User: Which surface of EngB, a probable bacterial GTP-binding protein, does this minibinder cover?

Target: MMPAIFVKSVVRLSEMPQSNKAHVAMVGRSNVGKSSLINNLTNQKNLARVSSDPGRTQTINFYEMDKRFFLVDLPGYGYAKASKEKRADFVDMICDYLKETPKLAVALVIIDARIPLSPLDQEMLDWLQVSEIPFVIILNKTDKAKKTELKKAHEVLDRMYPGVRQIEHSMHSGKNRNEILGVISKAISEA

Starting binder: MTEEERRRAELRRLMKRIVRLLSSDDDEIDEEEFKEIEEMAREFLKQGSLFLLRLYRKLMRKFR

Here is the predicted structure of the unmutated complex.
């Protein structure tokens, strides 16, 4: 089990922690379950806030993992009730962070297994590829997907993004947590 | 290839072209190339492509 502590929330990239530690970033559409995934990965019930308050100021949240690396919780993209300008601002923050962070080991792109190729998820994945940012796909909410939906999600993502690692996640299974942590550990050692 | 897949491929190529320009050390862009990018981007931006909008804004900031 990796010890984890909350370090800092920032609203500007200039406020990021001053450190040479590697970063592992988490990105996904709003309400995809990113905060619950953080709590599951760390086995800490309330480390990351799970909020139903999507209109508040979006922050980048830094968690120090095992005194080795930052797990970085980026704002969700594509909240439908936000203005077009505000949604663009969130995308700017996410993309600027991912391009400018010098020790980004890997991005974890969290996608709802029931909706594997939403337009914004496709744009995020395409942008990551053209920008040559390393990433893996976390198919979340697999406990809520039918077996046929899950199989189709894997097939569609394999066709559209050949060679990109996909990992299933469910709040009910500890097995996939260790697989995700293993991918993280490998990415950090290679960064 | 479906029409939707073709349009996605076009968007991806446009994004890649802009990313390359943003990553270069050049201070200037060929005027014809910039006009091509503006024309290609127009339809996708009408459709609400947020990631292309970001890239386009950065391109404008760098070269205009």
């Amino acid at each position: 089990m990796m010890p984890a502590i909350f370090v800092k929330s920032v609203v500007r990239l200039s406020e990021m922690p001053q450190s040479n530690k590697a970063h592992v970033a988490m990105v996904g559409r709003s309400n995809v379950g990113k905060s619950s995934l953080i709590n599951n990965l760390t086995n800490q019930k309330n480390l990351a806030r799970v909020s139903s308050d999507p209109g508040r100021t979006q922050t980048i949240n830094f968690y120090e993992m095992d005194k080795r690396f930052f797990l970085v919780d980026l704002p969700g993209y594509g909240y439908a009730k936000a203005s077009k300008e505000k949604r663009a601002d969130f995308v700017d923050m996410i993309c600027d962070y991912l391009k400018e962070t010098p020790k980004l080991a890997v991005a974890l792109v969290i996608i709802d297994a029931r909706i594997p190729l939403s337009p914004l998820d496709q744009e995020m994945l395409d942008w990551l590829q053209v920008s040559e940012i390393p990433f893996v796909i976390i198919l979340n909410k697999t406990d809520k997907a039918k077996k046929t939906e899950l199989k189709k999600a894997h097939e569609v993502l394999d066709r559209m993004y050949p060679g990109v690692r996909q990992i299933e996640h469910s709040m009910h299974s500890g097995k996939n947590r260790n697989e995700i942590l293993g991918v993280i550990s490998k990415a950090i050692s290679e960064a | 290839m479906t029409e939707e897949e073709r349009r996605r491929a076009e968007l991806r190529r446009l994004m890649k072209r802009i990313v390359r320009l943003l990553s270069s050390d050049d201070d200037e862009i060929d005027e014809e190339e910039f006009k091509e990018i503006e024309e290609m981007a127009r339809e996708f931006l009408k459709q609400g492509s947020l990631f292309l909008l970001r890239l386009y804004r950065k391109l404008m900031r760098k070269f205009r």

Reply: It covers a mostly helical surface where the target's hydrophobic Val91, Met124, Trp127 and Val130 lie among acidic Asp92, Asp96, Glu123 and Asp126. The binder, numbered 1 to 64, meets it mainly through helices 1 and 3. All structures and binding effects here are computed by a model, not measured.

User: Taking that design as the baseline, what does Arg8 to Gln do in helix 1?

Reply: It is expected to leave affinity about the same, so Arg8 stays. Arginine forms a salt bridge with target Asp126 and lies against Met160. Glutamine keeps the Met160 contact and hydrogen-bonds to Asp126, which may compensate.

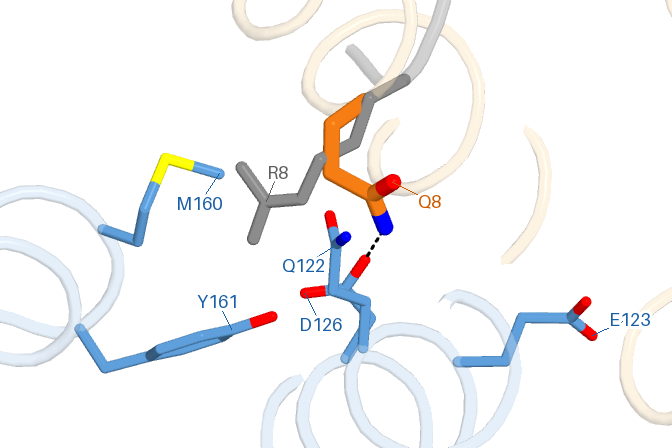
Binder Arg8 (gray) to Gln (orange), with target Gln122, Asp126, Met160 and Tyr161 in blue. Only one of the repeated predictions is pictured each time, with dashes for its possible hydrogen bonds; the description keeps to bonds found in a majority of the models.

User: And Val19 to Glu, further along that helix?

Reply: This is expected to enhance affinity, and the mutant becomes the baseline. Valine rests against target Val130, whereas glutamate makes a salt bridge with Lys99 and a hydrogen bond to Trp127, apparently reaching polar partners that valine cannot use.

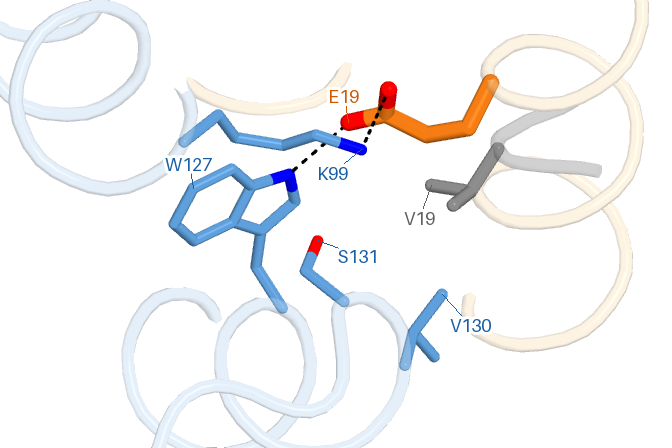
Binder Val19 to Glu, with target Lys99, Trp127 and Val130.

User: What about Glu19 to Gln?

Reply: The mutation is expected to reduce affinity sharply. Glutamine only grazes target Lys99 and loses the Trp127 hydrogen bond. Since the side chains are similar in size, the negative charge probably matters.

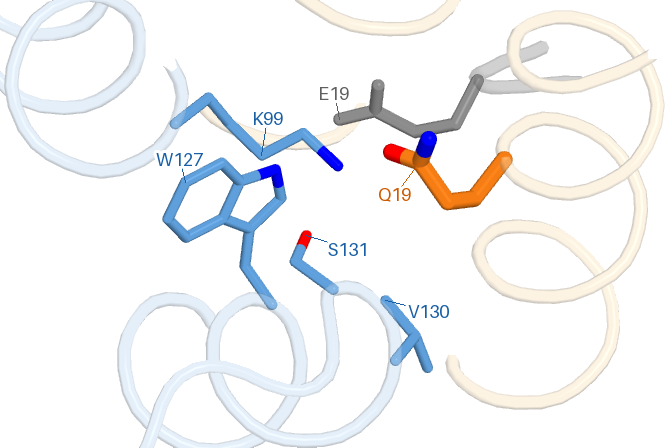
Binder Glu19 to Gln, near target Lys99, Trp127 and Ser131.

User: How does Arg8 to Glu fare?

Reply: It is expected to reduce affinity greatly. The salt bridge with target Asp126 gives way to neighbouring negative charges, which likely repel even though packing against Met160 persists.

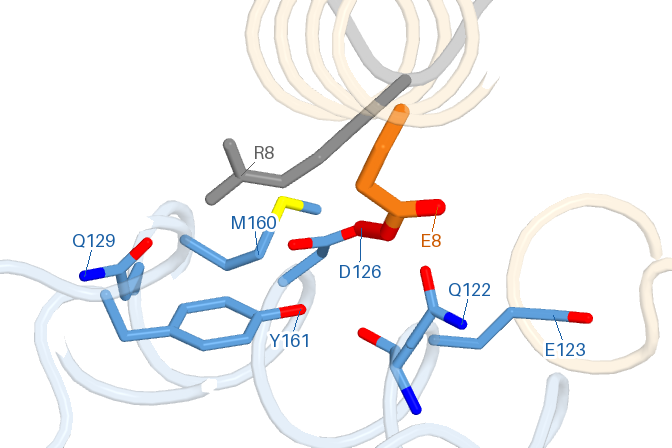
Binder Arg8 to Glu, beside target Gln122, Asp126 and Met160.

User: What happens with Phe51 to Trp in helix 3?

Reply: A large reduction in affinity is expected. Phenylalanine nestles among target Val91, Cys95, Glu123, Met124 and Trp127. Tryptophan keeps these contacts and adds Tyr77, but binder Met15 loses touch with Trp127. The bigger ring may disturb the surrounding fit.

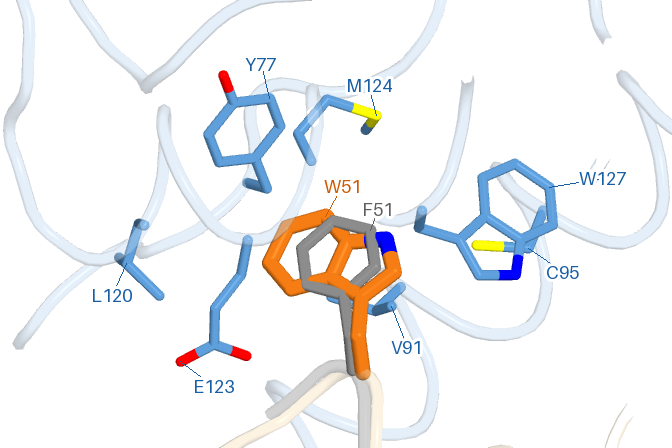
Binder Phe51 to Trp, among target Tyr77, Val91, Met124 and Trp127.

User: And Arg8 to Tyr?

Reply: This is expected to reduce affinity substantially. Tyrosine leans on target Gln122, giving up arginine's contacts with Asp126, Met160 and Tyr161. Losing the polar link to Asp126 is a plausible cause.

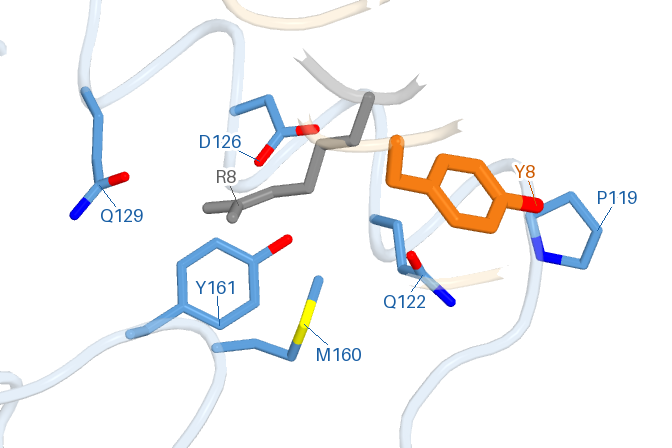
Binder Arg8 to Tyr, with target Gln122, Asp126 and Met160.

User: What about Ser49 to Gly, in the loop before helix 3?

Reply: Affinity is expected to fall steeply. Serine hydrogen-bonds to target Glu123, which glycine hardly reaches. The missing hydroxyl, and perhaps a looser loop, could account for it.

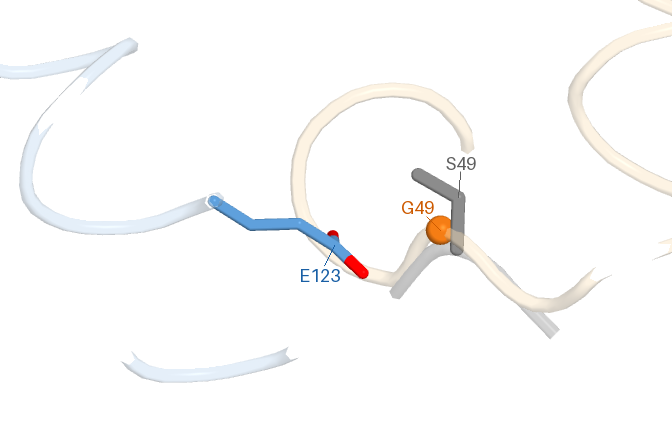
Binder Ser49 to Gly, beside target Glu123.

User: And Leu53 to Gly, within helix 3?

Reply: Expected affinity is essentially unchanged, and Leu53 stays. Leucine touches target Lys84 and Ala88, while glycine has no lasting contact, so that packing seems dispensable. Binder Arg8 also loses its Asp126 salt bridge while gaining a hydrogen bond to Gln122.

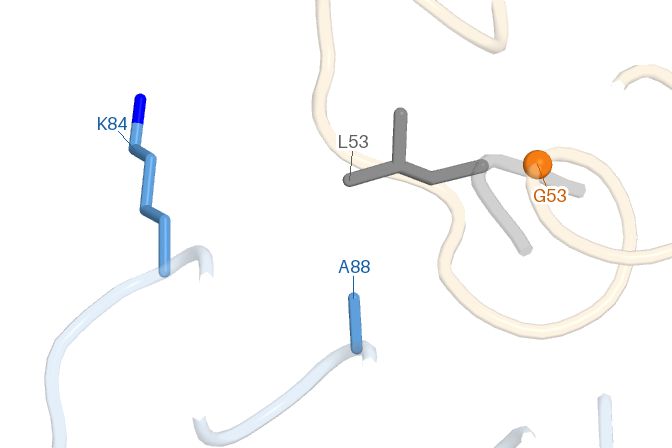
Binder Leu53 to Gly, near target Lys84 and Ala88.

User: What does Arg8 to His do?

Reply: It is expected to reduce affinity. Histidine still meets target Met160 and Tyr161, but a hydrogen bond replaces the Asp126 salt bridge. This shorter, mostly neutral side chain appears to be only a partial substitute.

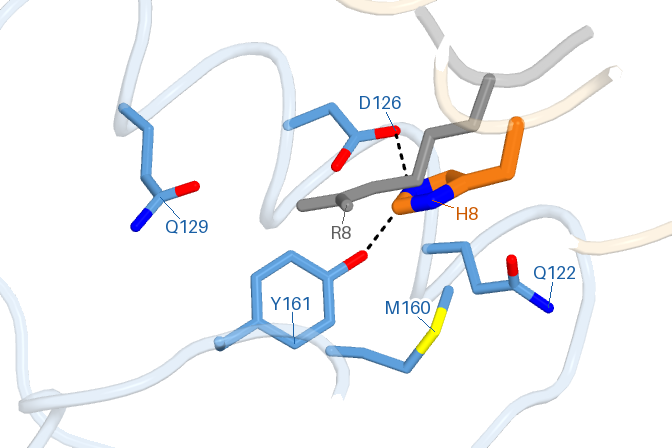
Binder Arg8 to His, with target Asp126, Met160 and Tyr161.

User: How about Lys58 to Asn, late in helix 3?

Reply: Reduced affinity is expected. Lysine forms a salt bridge with target Asp96, while asparagine, short and uncharged, finds no stable partner. The lost charge pair is the likely cost.

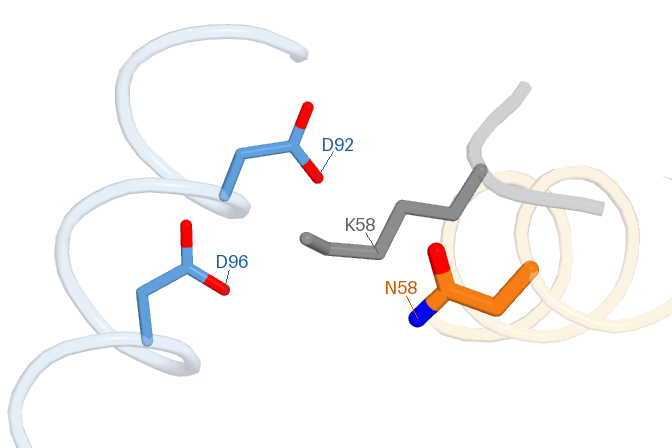
Binder Lys58 to Asn, near target Asp92 and Asp96.

User: And next door, Arg57 to Phe?

Reply: This mutation is expected to reduce affinity. Salt bridges with target Glu85 and Asp89 give way to a ring resting on Glu85, probably a poorer match for that acidic patch.

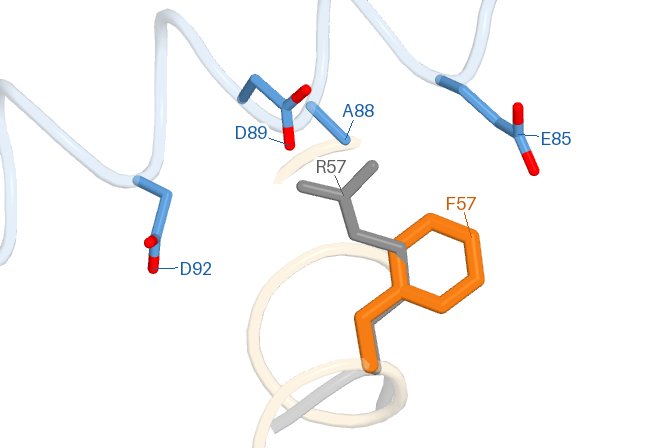
Binder Arg57 to Phe, with target Glu85, Asp89 and Asp92.

User: What about Leu55 to His, in the same helix?

Reply: It is expected to reduce affinity sharply. Leucine only brushes target Trp127, while histidine both packs against it and hydrogen-bonds to it. Those added contacts do not explain the result, though partly burying a polar ring may be costly.

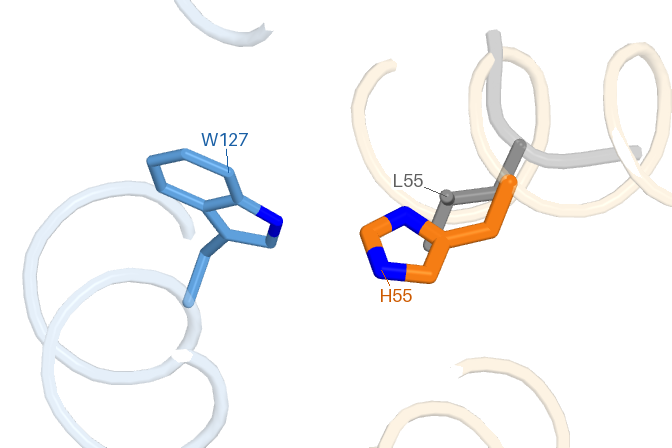
Binder Leu55 to His, beside target Trp127.

User: How does Lys58 to Ile fare?

Reply: A large drop in affinity is expected. Like asparagine, isoleucine loses the salt bridge to target Asp96. Binder Ser49 also loses its hydrogen bond to Glu123, which may contribute to the greater penalty.

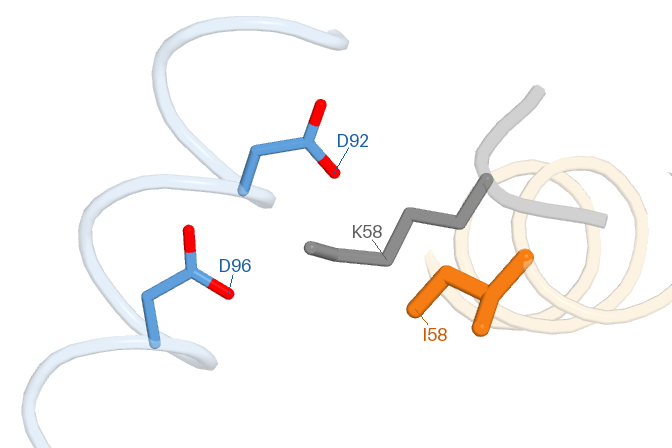
Binder Lys58 to Ile, near target Asp92 and Asp96.

User: And Leu50 to Phe, at the start of helix 3?

Reply: This is expected to reduce affinity greatly. The ring keeps leucine's contacts with target Arg87 and Val91 but trades Leu120 for Lys84 and Ala88, which binder Leu53 stops touching. The extra bulk may seat the helix less well.

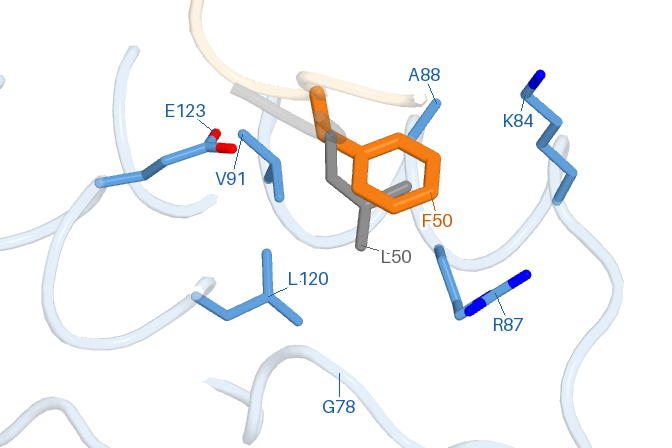
Binder Leu50 to Phe, among target Lys84, Arg87, Val91 and Leu120.

User: What does Arg12 to Gly do in helix 1?

Reply: It is expected to reduce affinity. The salt bridge with target Asp126 and hydrogen bond to Gln129 disappear, leaving a faint contact with Val130. Those losses probably matter, and glycine may also weaken the helix.

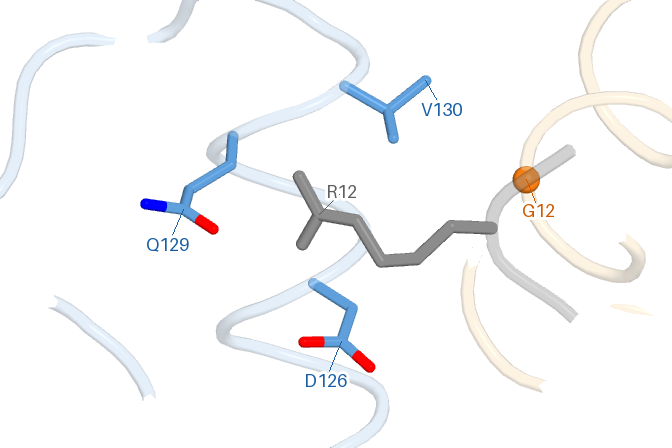
Binder Arg12 to Gly, with target Asp126, Gln129 and Val130.

User: What about Arg54 to Tyr in helix 3?

Reply: It is expected to enhance affinity, and joins Glu19 in the new baseline. Arginine forms salt bridges with target Asp92 and Asp96. Tyrosine still lies against Asp92 and Cys95, hydrogen-bonds to Asp96 and reaches Trp127. Aromatic packing with a polar tip seems to outweigh the lost charge.

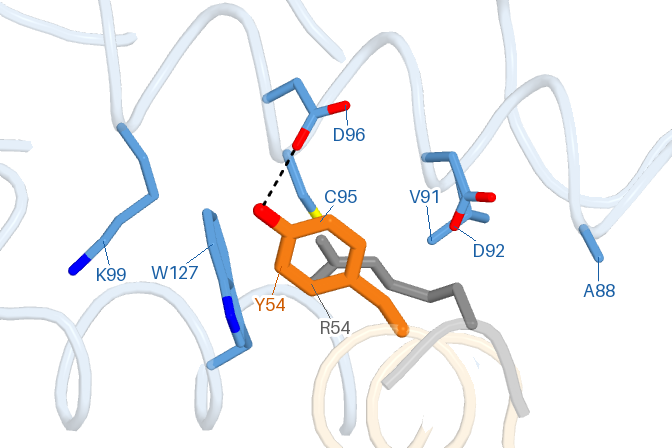
Binder Arg54 to Tyr, with target Asp92, Cys95, Asp96 and Trp127.

User: And Phe51 to Met?

Reply: Little change in affinity is expected, so Phe51 stays. Methionine loses target Tyr77, Val91 and Leu120 but retains Cys95, Met124, Trp127 and the backbone hydrogen bond to Glu123. A flexible hydrophobic chain may adapt where bulky tryptophan cannot.

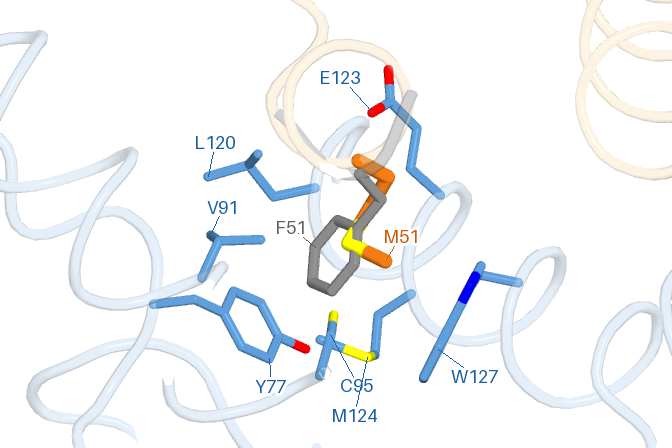
Binder Phe51 to Met, among target Cys95, Glu123, Met124 and Trp127.

User: What happens with Leu50 to Pro?

Reply: Affinity is expected to hold roughly steady, and the baseline keeps Leu50. Proline loses target Arg87 and Ala88 but still meets Val91 and Leu120. Binder positions 49 and 50 stop hydrogen-bonding to Glu123, while the backbone of Leu52 starts, possibly compensating. Proline is also often tolerated where a helix begins.

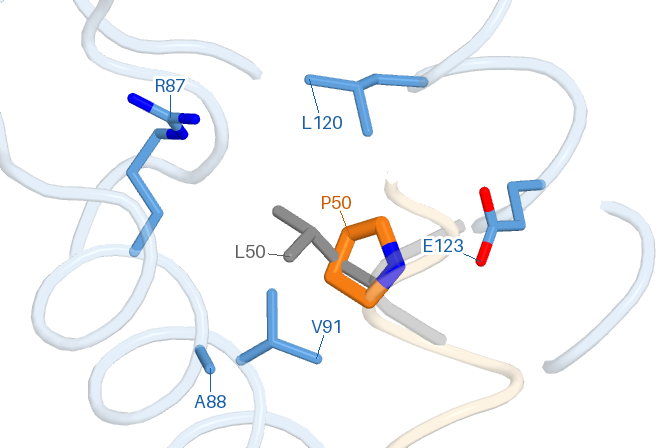
Binder Leu50 to Pro, with target Val91, Leu120 and Glu123.

User: Which design comes out best overall?

Reply: The one carrying Val19 to Glu and Arg54 to Tyr. Together they are expected to enhance affinity greatly over the start, and the interface is predicted with confidence.

Final binder: MTEEERRRAELRRLMKRIERLLSSDDDEIDEEEFKEIEEMAREFLKQGSLFLLYLYRKLMRKFR

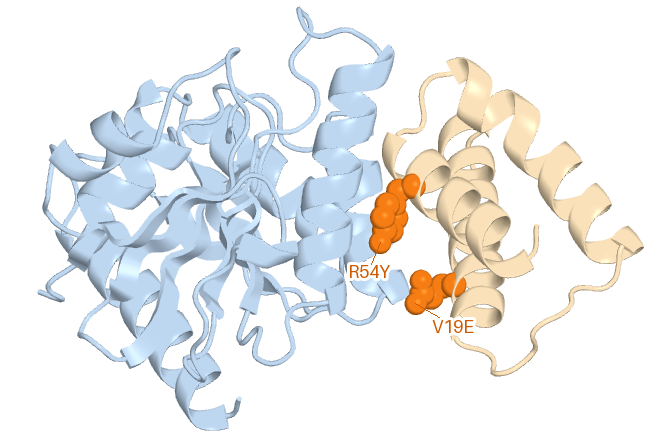
The final complex, with the target pale blue, the binder pale orange, and binder Glu19 and Tyr54 as orange spheres.

User: So what does this target want from a binder?

Reply: The predictions favor a closely fitted hydrophobic centre: Leu or Pro at binder position 50 against target Val91 and Leu120, Phe or Met at 51 against Met124 and Trp127, and Leu at 55. Tyr at 54 links that centre to target Asp96, while Ser49 and the nearby backbone offer hydrogen bonds to Glu123.

Around it, they favor complementary charges: binder Glu19 for target Lys99, Arg8 and Arg12 for Asp126, Arg57 for the acidic patch around Asp92, and Lys58 for Asp96. Position 53 tolerates losing its side chain, and Gln at 8 is tolerated in the starting design.

They disfavor Phe at 50, Trp at 51, His at 55, Gly at 12 or 49, and Glu, Tyr or His at 8, along with the neutral replacements tried at 19, 57 and 58.